Stepwise editing of a nanobody against the IQGAP2 calponin-homology domain

Target, the calponin-homology (CH) domain of human IQGAP2: LCHLEEAKRWMEVCLVEELPPTTELEEGLRNGVYLAKLAKFFAPKMVSEKKIYDVEQTRYKKSGLHFRHTDNTVQWLRAMESIGLPKIFYPETTDVYDRKNIPRMIYCIHALSLYL

Starting binder, a nanobody (VHH): QWQLVESGGGLVQAGGSLRLSCTASGFISDIYLMGWYRQTAGNEREWVAFIDDGGSINYADSVKGRFTISRDNAKNTVYLQMNSLKPEDTAVYYCAALLRRATDYSWGQGTPVTVSS

Backbone model:
């Protein structure tokens, strides 16, 4: 099982961007912005930055989660499908958005890092 | 197999109302989100309103106060009541659904709405 800190560091390398501290990362991934940016990294033809909802996270910081943030998570899932990552690893959208299974999301990120 | 079927589109004068409906036909369960996008010629689809299976709702700022979304889980049907329509609301309205385990939205064929002045 992937450690949260290991997932954070890998994503920071891929994105060339600092992510939230580990203690805030689970909450910080819920809006899917970083997941969609990661999708742009490994599958750039599937995701453009213009299609990432709330990419600067200003709406999230002011008003919290919005259902349109799920578009970001969906883009990440579609991107993983496009490169052939087996679906057994995928979280449900609610595992991320509603925090129903954050360990499943982290496990998927770990599997993705090894697949790439 | 299942599909999303929209109805209720048409021509209406500015200030008028229309009610769109969309039903997931066929045997299907576990639809997390249902809602609507709309699209004008030459533009990307615009997110309009979505509702989850527990009744929580979000609207785009451009329609808030004028549009009302509702959902009948027993019928797998989502409704969009559009009031105080403006010419800017003219678009093809697409029903969309996200099943809990899906990796992408499922889309209807679209229903055109024209608001004339």
């Amino acid at each position: 099982l992937c450690h949260l800190e290991e997932a954070k560091r890998w994503m920071e390398v891929c994105l060339v961007e600092e992510l939230p501290p580990t203690t805030e990362l689970e909450e910080g991934l819920r809006n899917g912005v970083y997941l969609a940016k990661l999708a742009k990294f490994f599958a750039p033809k599937m995701v453009s930055e213009k299609k990432i909802y709330d990419v600067e996270q200003t709406r999230y910081k002011k008003s919290g989660l919005h259902f349109r943030h799920t578009d970001n998570t969906v883009q990440w899932l579609r991107a993983m499908e496009s490169i052939g990552l087996p679906k057994i690893f995928y979280p449900e959208t609610t595992d991320v958005y509603d925090r129903k299974n954050i360990p499943r999301m982290i496990y998927c990120i770990h599997a993705l890092s090894l697949y790439l | 197999q299942w599909q999303l079927v929209e109805s209720g589109g048409g021509l209406v004068q500015a200030g008028g109302s229309l009610r769109l409906s969309c039903t997931a036909s066929g045997f299907i369960s576990d639809i997390y989100l249902m809602g609507w996008y709309r699209q004008t010629a030459g533009n990307e689809r615009e997110w309009v309103a979505f509702i989850d299976d527990g009744g929580s709702i979000n609207y785009a700022d451009s329609v808030k106060g004028r549009f009302t979304i509702s959902r009948d889980n027993a019928k797998n049907t989502v409704y969009l009541q559009m009031n105080s329509l403006k010419p800017e609301d003219t678009a093809v309205y697409y029903c969309a659904a996200l099943l809990r385990r899906a990796t992408d939205y499922s889309w209807g064929q679209g229903t055109p709405v024209t608001v004339s002045s």

Residues are numbered sequentially along each chain, not by an antibody scheme. No experiments stand behind the structures or binding outcomes described here; all are predictions.

The site was largely helical. On one side, target F67 was surrounded by binder L33 in CDR1, W47 in the framework, and D52, S56 and N58 in CDR2. The binder's CDR3 covered target V74, L77 and Y90 and reached the charged target residues D71, R78, E81 and E92. Each step edited the baseline, meaning the best design up to that point, and was compared with it.

Step 1 combined F50→V and N58→T in CDR2 with T103→I in CDR3, and the predicted grip on the target loosened greatly. In the baseline, binder F50 had grazed target F67, while binder N58 had rested against target H66 and F67 and hydrogen-bonded to the F67 backbone. Binder T103 had lain against target L77 and Y90 and hydrogen-bonded to target E81. The variant could not be placed reliably on the target, and the loss could not be assigned to any one edit. None was kept.

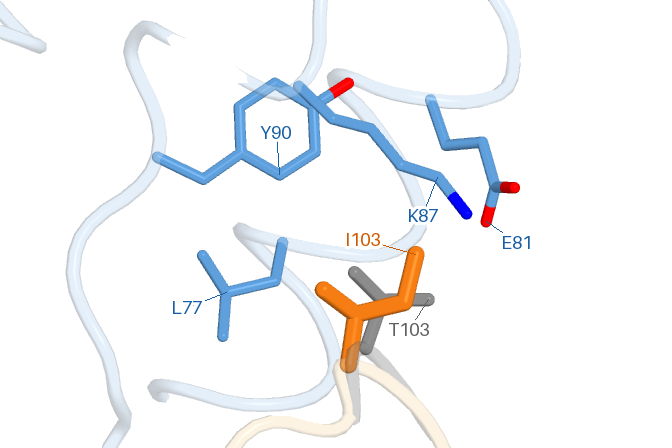
Binder T103→I beside target L77, E81, K87 and Y90, with the old side chain in gray, the new one in orange and target residues in blue. Here and below, any dashes link polar atoms that lie close in one sampled model; a bond that most other predictions lack is treated as absent in the text.

Step 2 made T103→W alone, and the binder was predicted to engage the target far less readily. No dependable binding arrangement emerged. Threonine had offered a small nonpolar surface to target L77 and Y90 and a hydroxyl suited to target E81. Tryptophan lacks that hydroxyl and was probably too large for the space. The baseline retained T103.

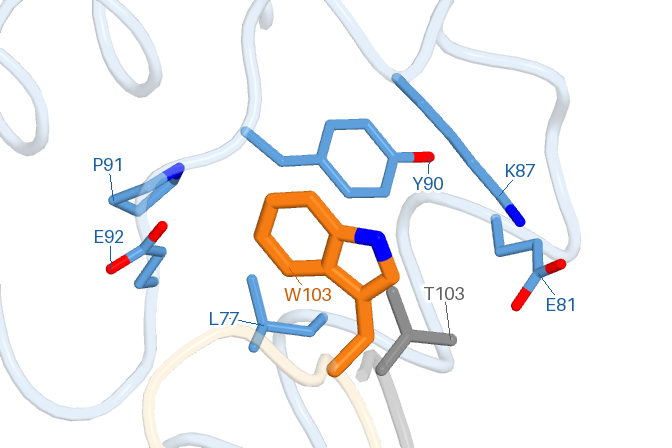
Binder T103→W with target L77, E81, K87, Y90, P91 and E92.

Following S56→I in CDR2 at step 3, computed affinity stayed close to that of the baseline. Isoleucine lay against target F67 as serine had, and binder Y105 gained a packing contact with target D71. A more hydrophobic side chain beside the phenyl ring thus brought no evident benefit, and the edit was dropped.

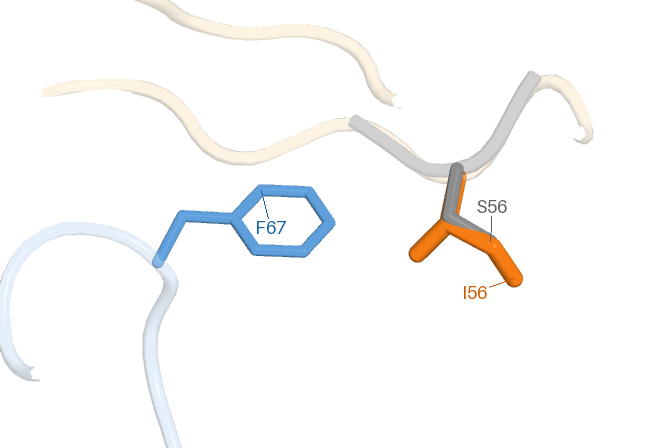
Binder S56→I beside target F67.

When L98→S, D104→Q and Y105→R were introduced into CDR3 in step 4, modelled binding was severely weakened. Binder L98 had contacted target V74 and T93, and binder D104 had formed a salt bridge with target R78. Binder Y105 had leaned on target V74 while hydrogen-bonding to target T70 and D71. The variant's position was too uncertain for new contacts to be read. Removing two nonpolar partners of target V74 was a plausible cause, although the edits were not separated here. All three were discarded.

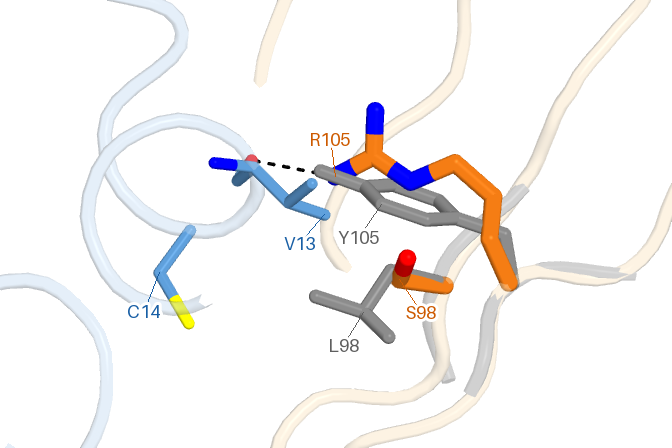
Binder Y105→R and L98→S, with the old binder laid onto the new pose and target V13 and C14 drawn.

The edit in step 5 was R101→K in CDR3, and the predicted hold on the target became slightly tighter. Like arginine, lysine sat against target E92 and formed a salt bridge with it, preserving a positive charge opposite the carboxylate. The contacts did not explain the small gain. K101 entered the baseline.

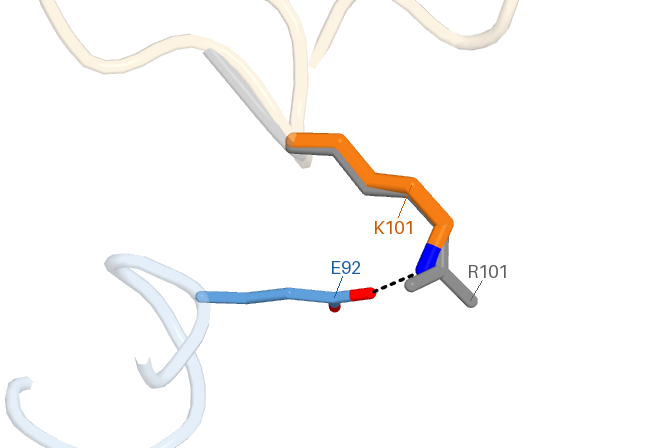
Binder R101→K beside target E92.

With D104→S in CDR3 at step 6, the modelled grip neither tightened nor loosened appreciably. Aspartate had packed against target R78 and paired with its charge, whereas serine only brushed target V74. Binder W47 also lost contact with target F67, and binder Y105 with target V74. The salt bridge apparently contributed little net benefit, as is common where water competes for charged groups. The baseline was unchanged.

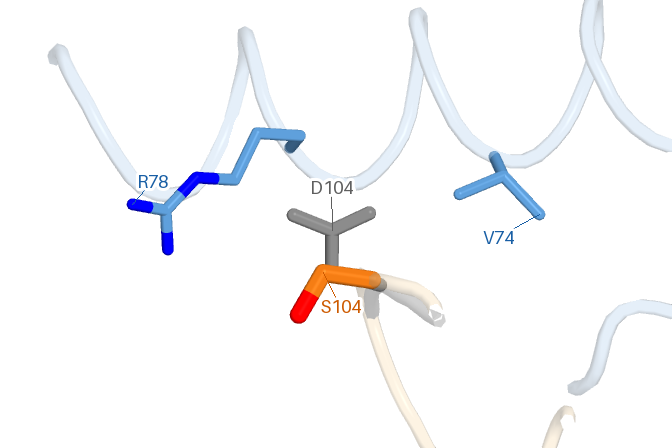
Binder D104→S with target V74 and R78.

Step 7 made S56→F, and the binder was expected to bind less readily. Phenylalanine touched target F67 just as serine had, and binder T103 gained packing against target E81, so the contacts gave no clear reason for the decline. Since isoleucine had been tolerated, the larger, rigid ring may have been harder to accommodate. The edit was not kept.

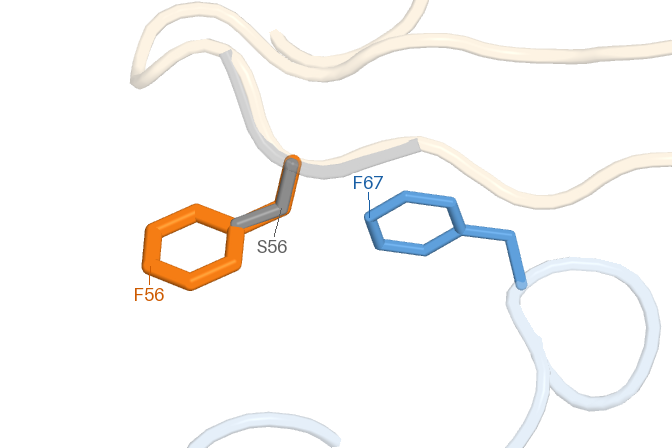
Binder S56→F beside target F67.

Predicted affinity after S56→G in step 8 was roughly maintained. Without a side chain, the position made only glancing contact with target F67, while binder R100 picked up a contact with target T94. The similar results for glycine, serine and isoleucine suggested that the side chain at binder position 56 added little. Serine stayed.

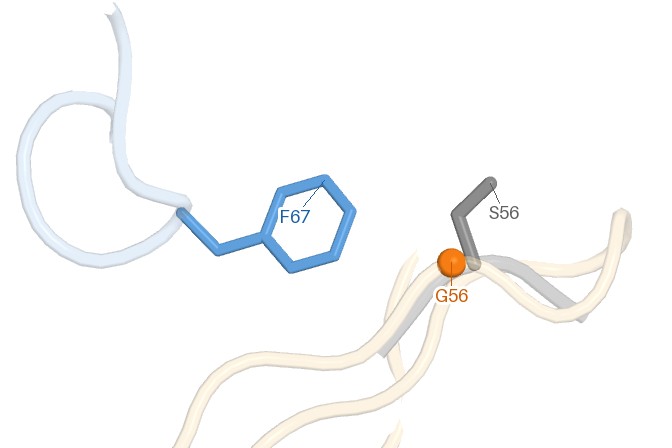
Binder S56→G beside target F67.

When step 9 introduced L33→Y, F50→V and Y105→K, one in each CDR, computed binding was greatly weakened. Binder L33 had spanned target F67 and T70, with binder F50 at the edge of the same phenylalanine. Binder Y105 had supplied hydrogen bonds to target T70 and D71. No credible complex was obtained for the variant. It shared F50→V with step 1 and the loss of Y105 with step 4, which cast suspicion on both changes without isolating either. The edits were set aside.

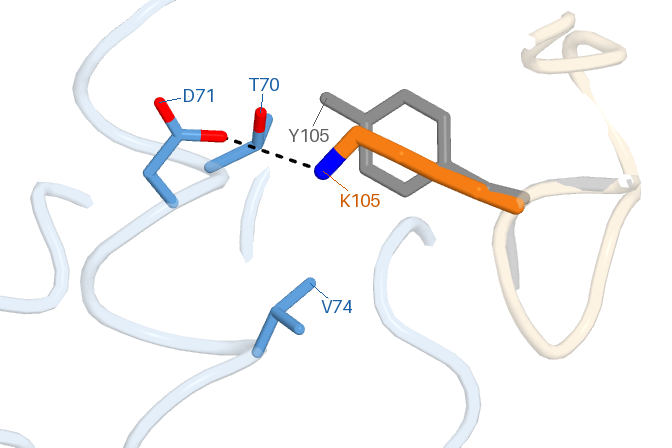
Binder Y105→K, with the old binder laid onto the new pose and target T70, D71 and V74 drawn.

The edit in step 10 was D52→S in CDR2, and its predicted effect was a looser hold. Serine still contacted target F67, but binder L33 came away from target T70 and binder W47 from target F67. Elsewhere, binder Y32 gained a hydrogen bond to target D98, and binder R100 met target T94 and no longer lay near the like charge of target K100. These gains evidently did not compensate. Aspartate may have helped to position the binder around target F67, and it was retained.

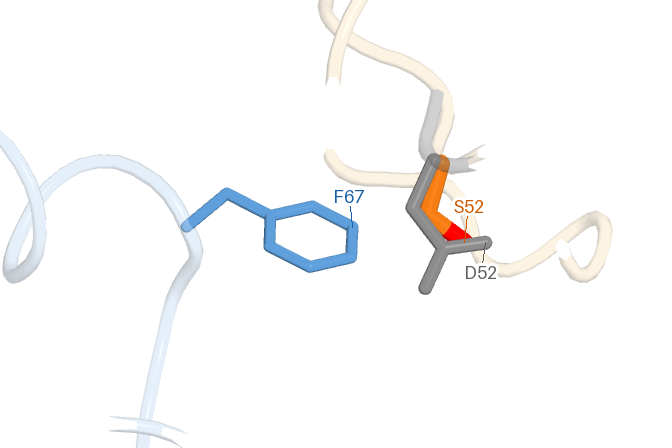
Binder D52→S beside target F67.

In step 11, the computed grip of the CDR3 variant R100→K was about as firm as that of the baseline. The new lysine gave up the contact that arginine had made with target E92 and remained close to the positive charge of the target's own K100. Binder Y32 gained packing against target T93 and a hydrogen bond to target D98, possibly offsetting the loss. The baseline kept arginine.

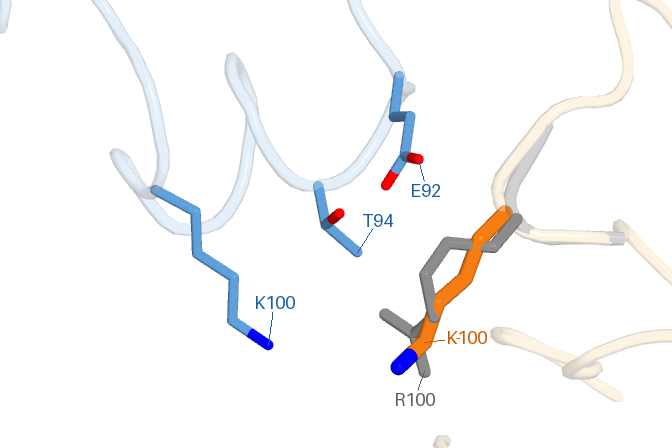
Binder R100→K with target E92, T94 and K100.

Step 12 made R100→F, and the binder was predicted to attach far less readily. Its placement on the target became unreliable, even though the edit removed a possible repulsion from target K100. Given that lysine had been tolerated, the position seemed to need a flexible, polar or positively charged side chain near target E92, which phenylalanine could not provide. The edit was discarded.

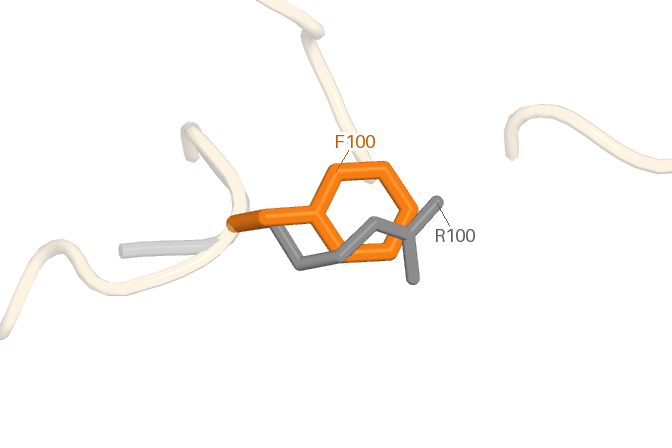
Binder R100→F, with the old binder laid onto the new pose and no target residue near enough to be drawn.

Following I28→V in CDR1 and I57→T and N58→E in CDR2 at step 13, predicted affinity increased over the baseline. Binder position 28 had no stable target contact before or after, and position 57 continued to skim target F67. Binder E58 preserved the asparagine's packing against target H66 and F67 and its hydrogen bond to the F67 backbone. Binder R100 gained contact with target T94, whereas binder Y37 lost its hydrogen bond to target D71 and binder W47 left target H66 and F67. Although N58→E lay most directly in the interface, the contacts did not account for the gain, and no single edit could be credited. All three were carried forward.

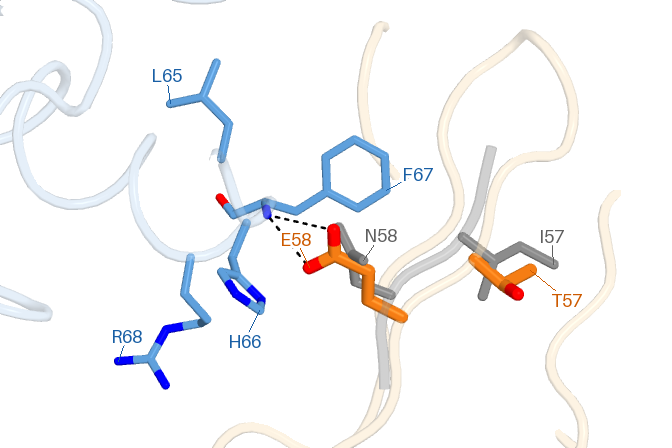
Binder N58→E and I57→T with target L65, H66, F67 and R68.

When T103→V was introduced into this baseline in step 14, modelled binding was weakened. Valine kept the contact with target L77 but lost both the contact with target Y90 and the hydrogen bond to target E81. Binder L98 also separated from target V74. Because valine closely matches threonine in shape, with a methyl in place of the hydroxyl, the result suggested that the hydroxyl itself mattered. T103 was retained.

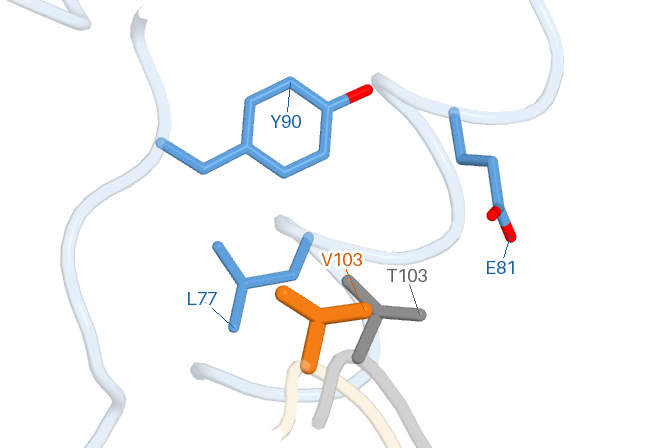
Binder T103→V with target L77, E81 and Y90.

Step 15 applied D104→S to the current baseline, and the predicted hold was slightly tighter. The salt bridge to target R78 again disappeared, leaving serine in faint contact with target V74 and R78. Unlike in step 6, no contacts were lost elsewhere. That difference may have let a small benefit show, although the contacts did not reveal its source. The edit was kept.

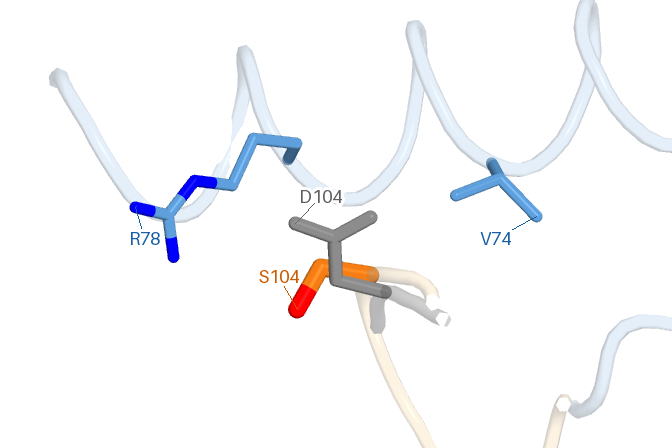
Binder D104→S beside target V74 and R78.

The best design overall carried I28→V, I57→T, N58→E, R101→K and D104→S. It was predicted to bind far better than the starting nanobody, and its interface was modelled with moderate confidence.

Final binder: QWQLVESGGGLVQAGGSLRLSCTASGFVSDIYLMGWYRQTAGNEREWVAFIDDGGSTEYADSVKGRFTISRDNAKNTVYLQMNSLKPEDTAVYYCAALLRKATSYSWGQGTPVTVSS

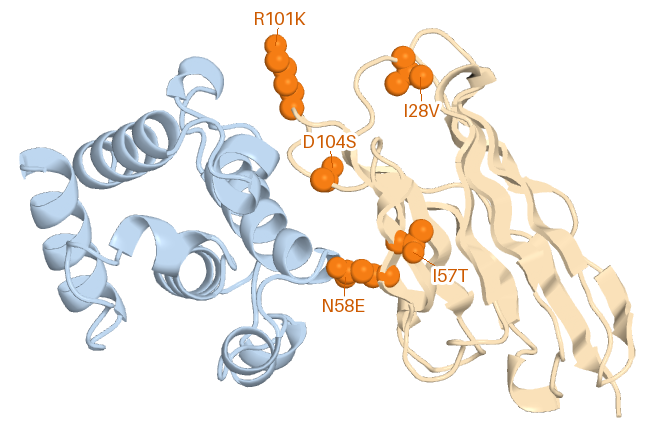
The whole final complex, with the target in pale blue, the binder in pale orange and the side chains that differ from the start as orange spheres.

Taken together, the predictions favored a binder that enclosed target F67 and laid CDR3 across the neighboring helical surface. In the final design, binder L33, F50, D52, S56 and E58 surrounded that phenylalanine, with E58 hydrogen-bonded to its backbone. Aspartate was preferred to serine at binder position 52, while position 56 accepted glycine, serine or isoleucine. Support for E58 came only in combination with V28 and T57.

In CDR3, the predictions favored threonine at position 103, compact enough to fit against target L77 and Y90 and able to hydrogen-bond to target E81. Near target E92, they favored arginine or lysine at binder position 100 and, narrowly, lysine at 101. Binder position 104 did not need a salt bridge to target R78. The nonpolar L98 and the hydroxyl-bearing ring of Y105, both over target V74, appeared worth preserving, though only combined edits tested them. The changes to avoid were phenylalanine at binder position 56 or 100, serine at 52, tryptophan or valine at 103, and combinations that replaced Y105, or F50 together with other contact residues.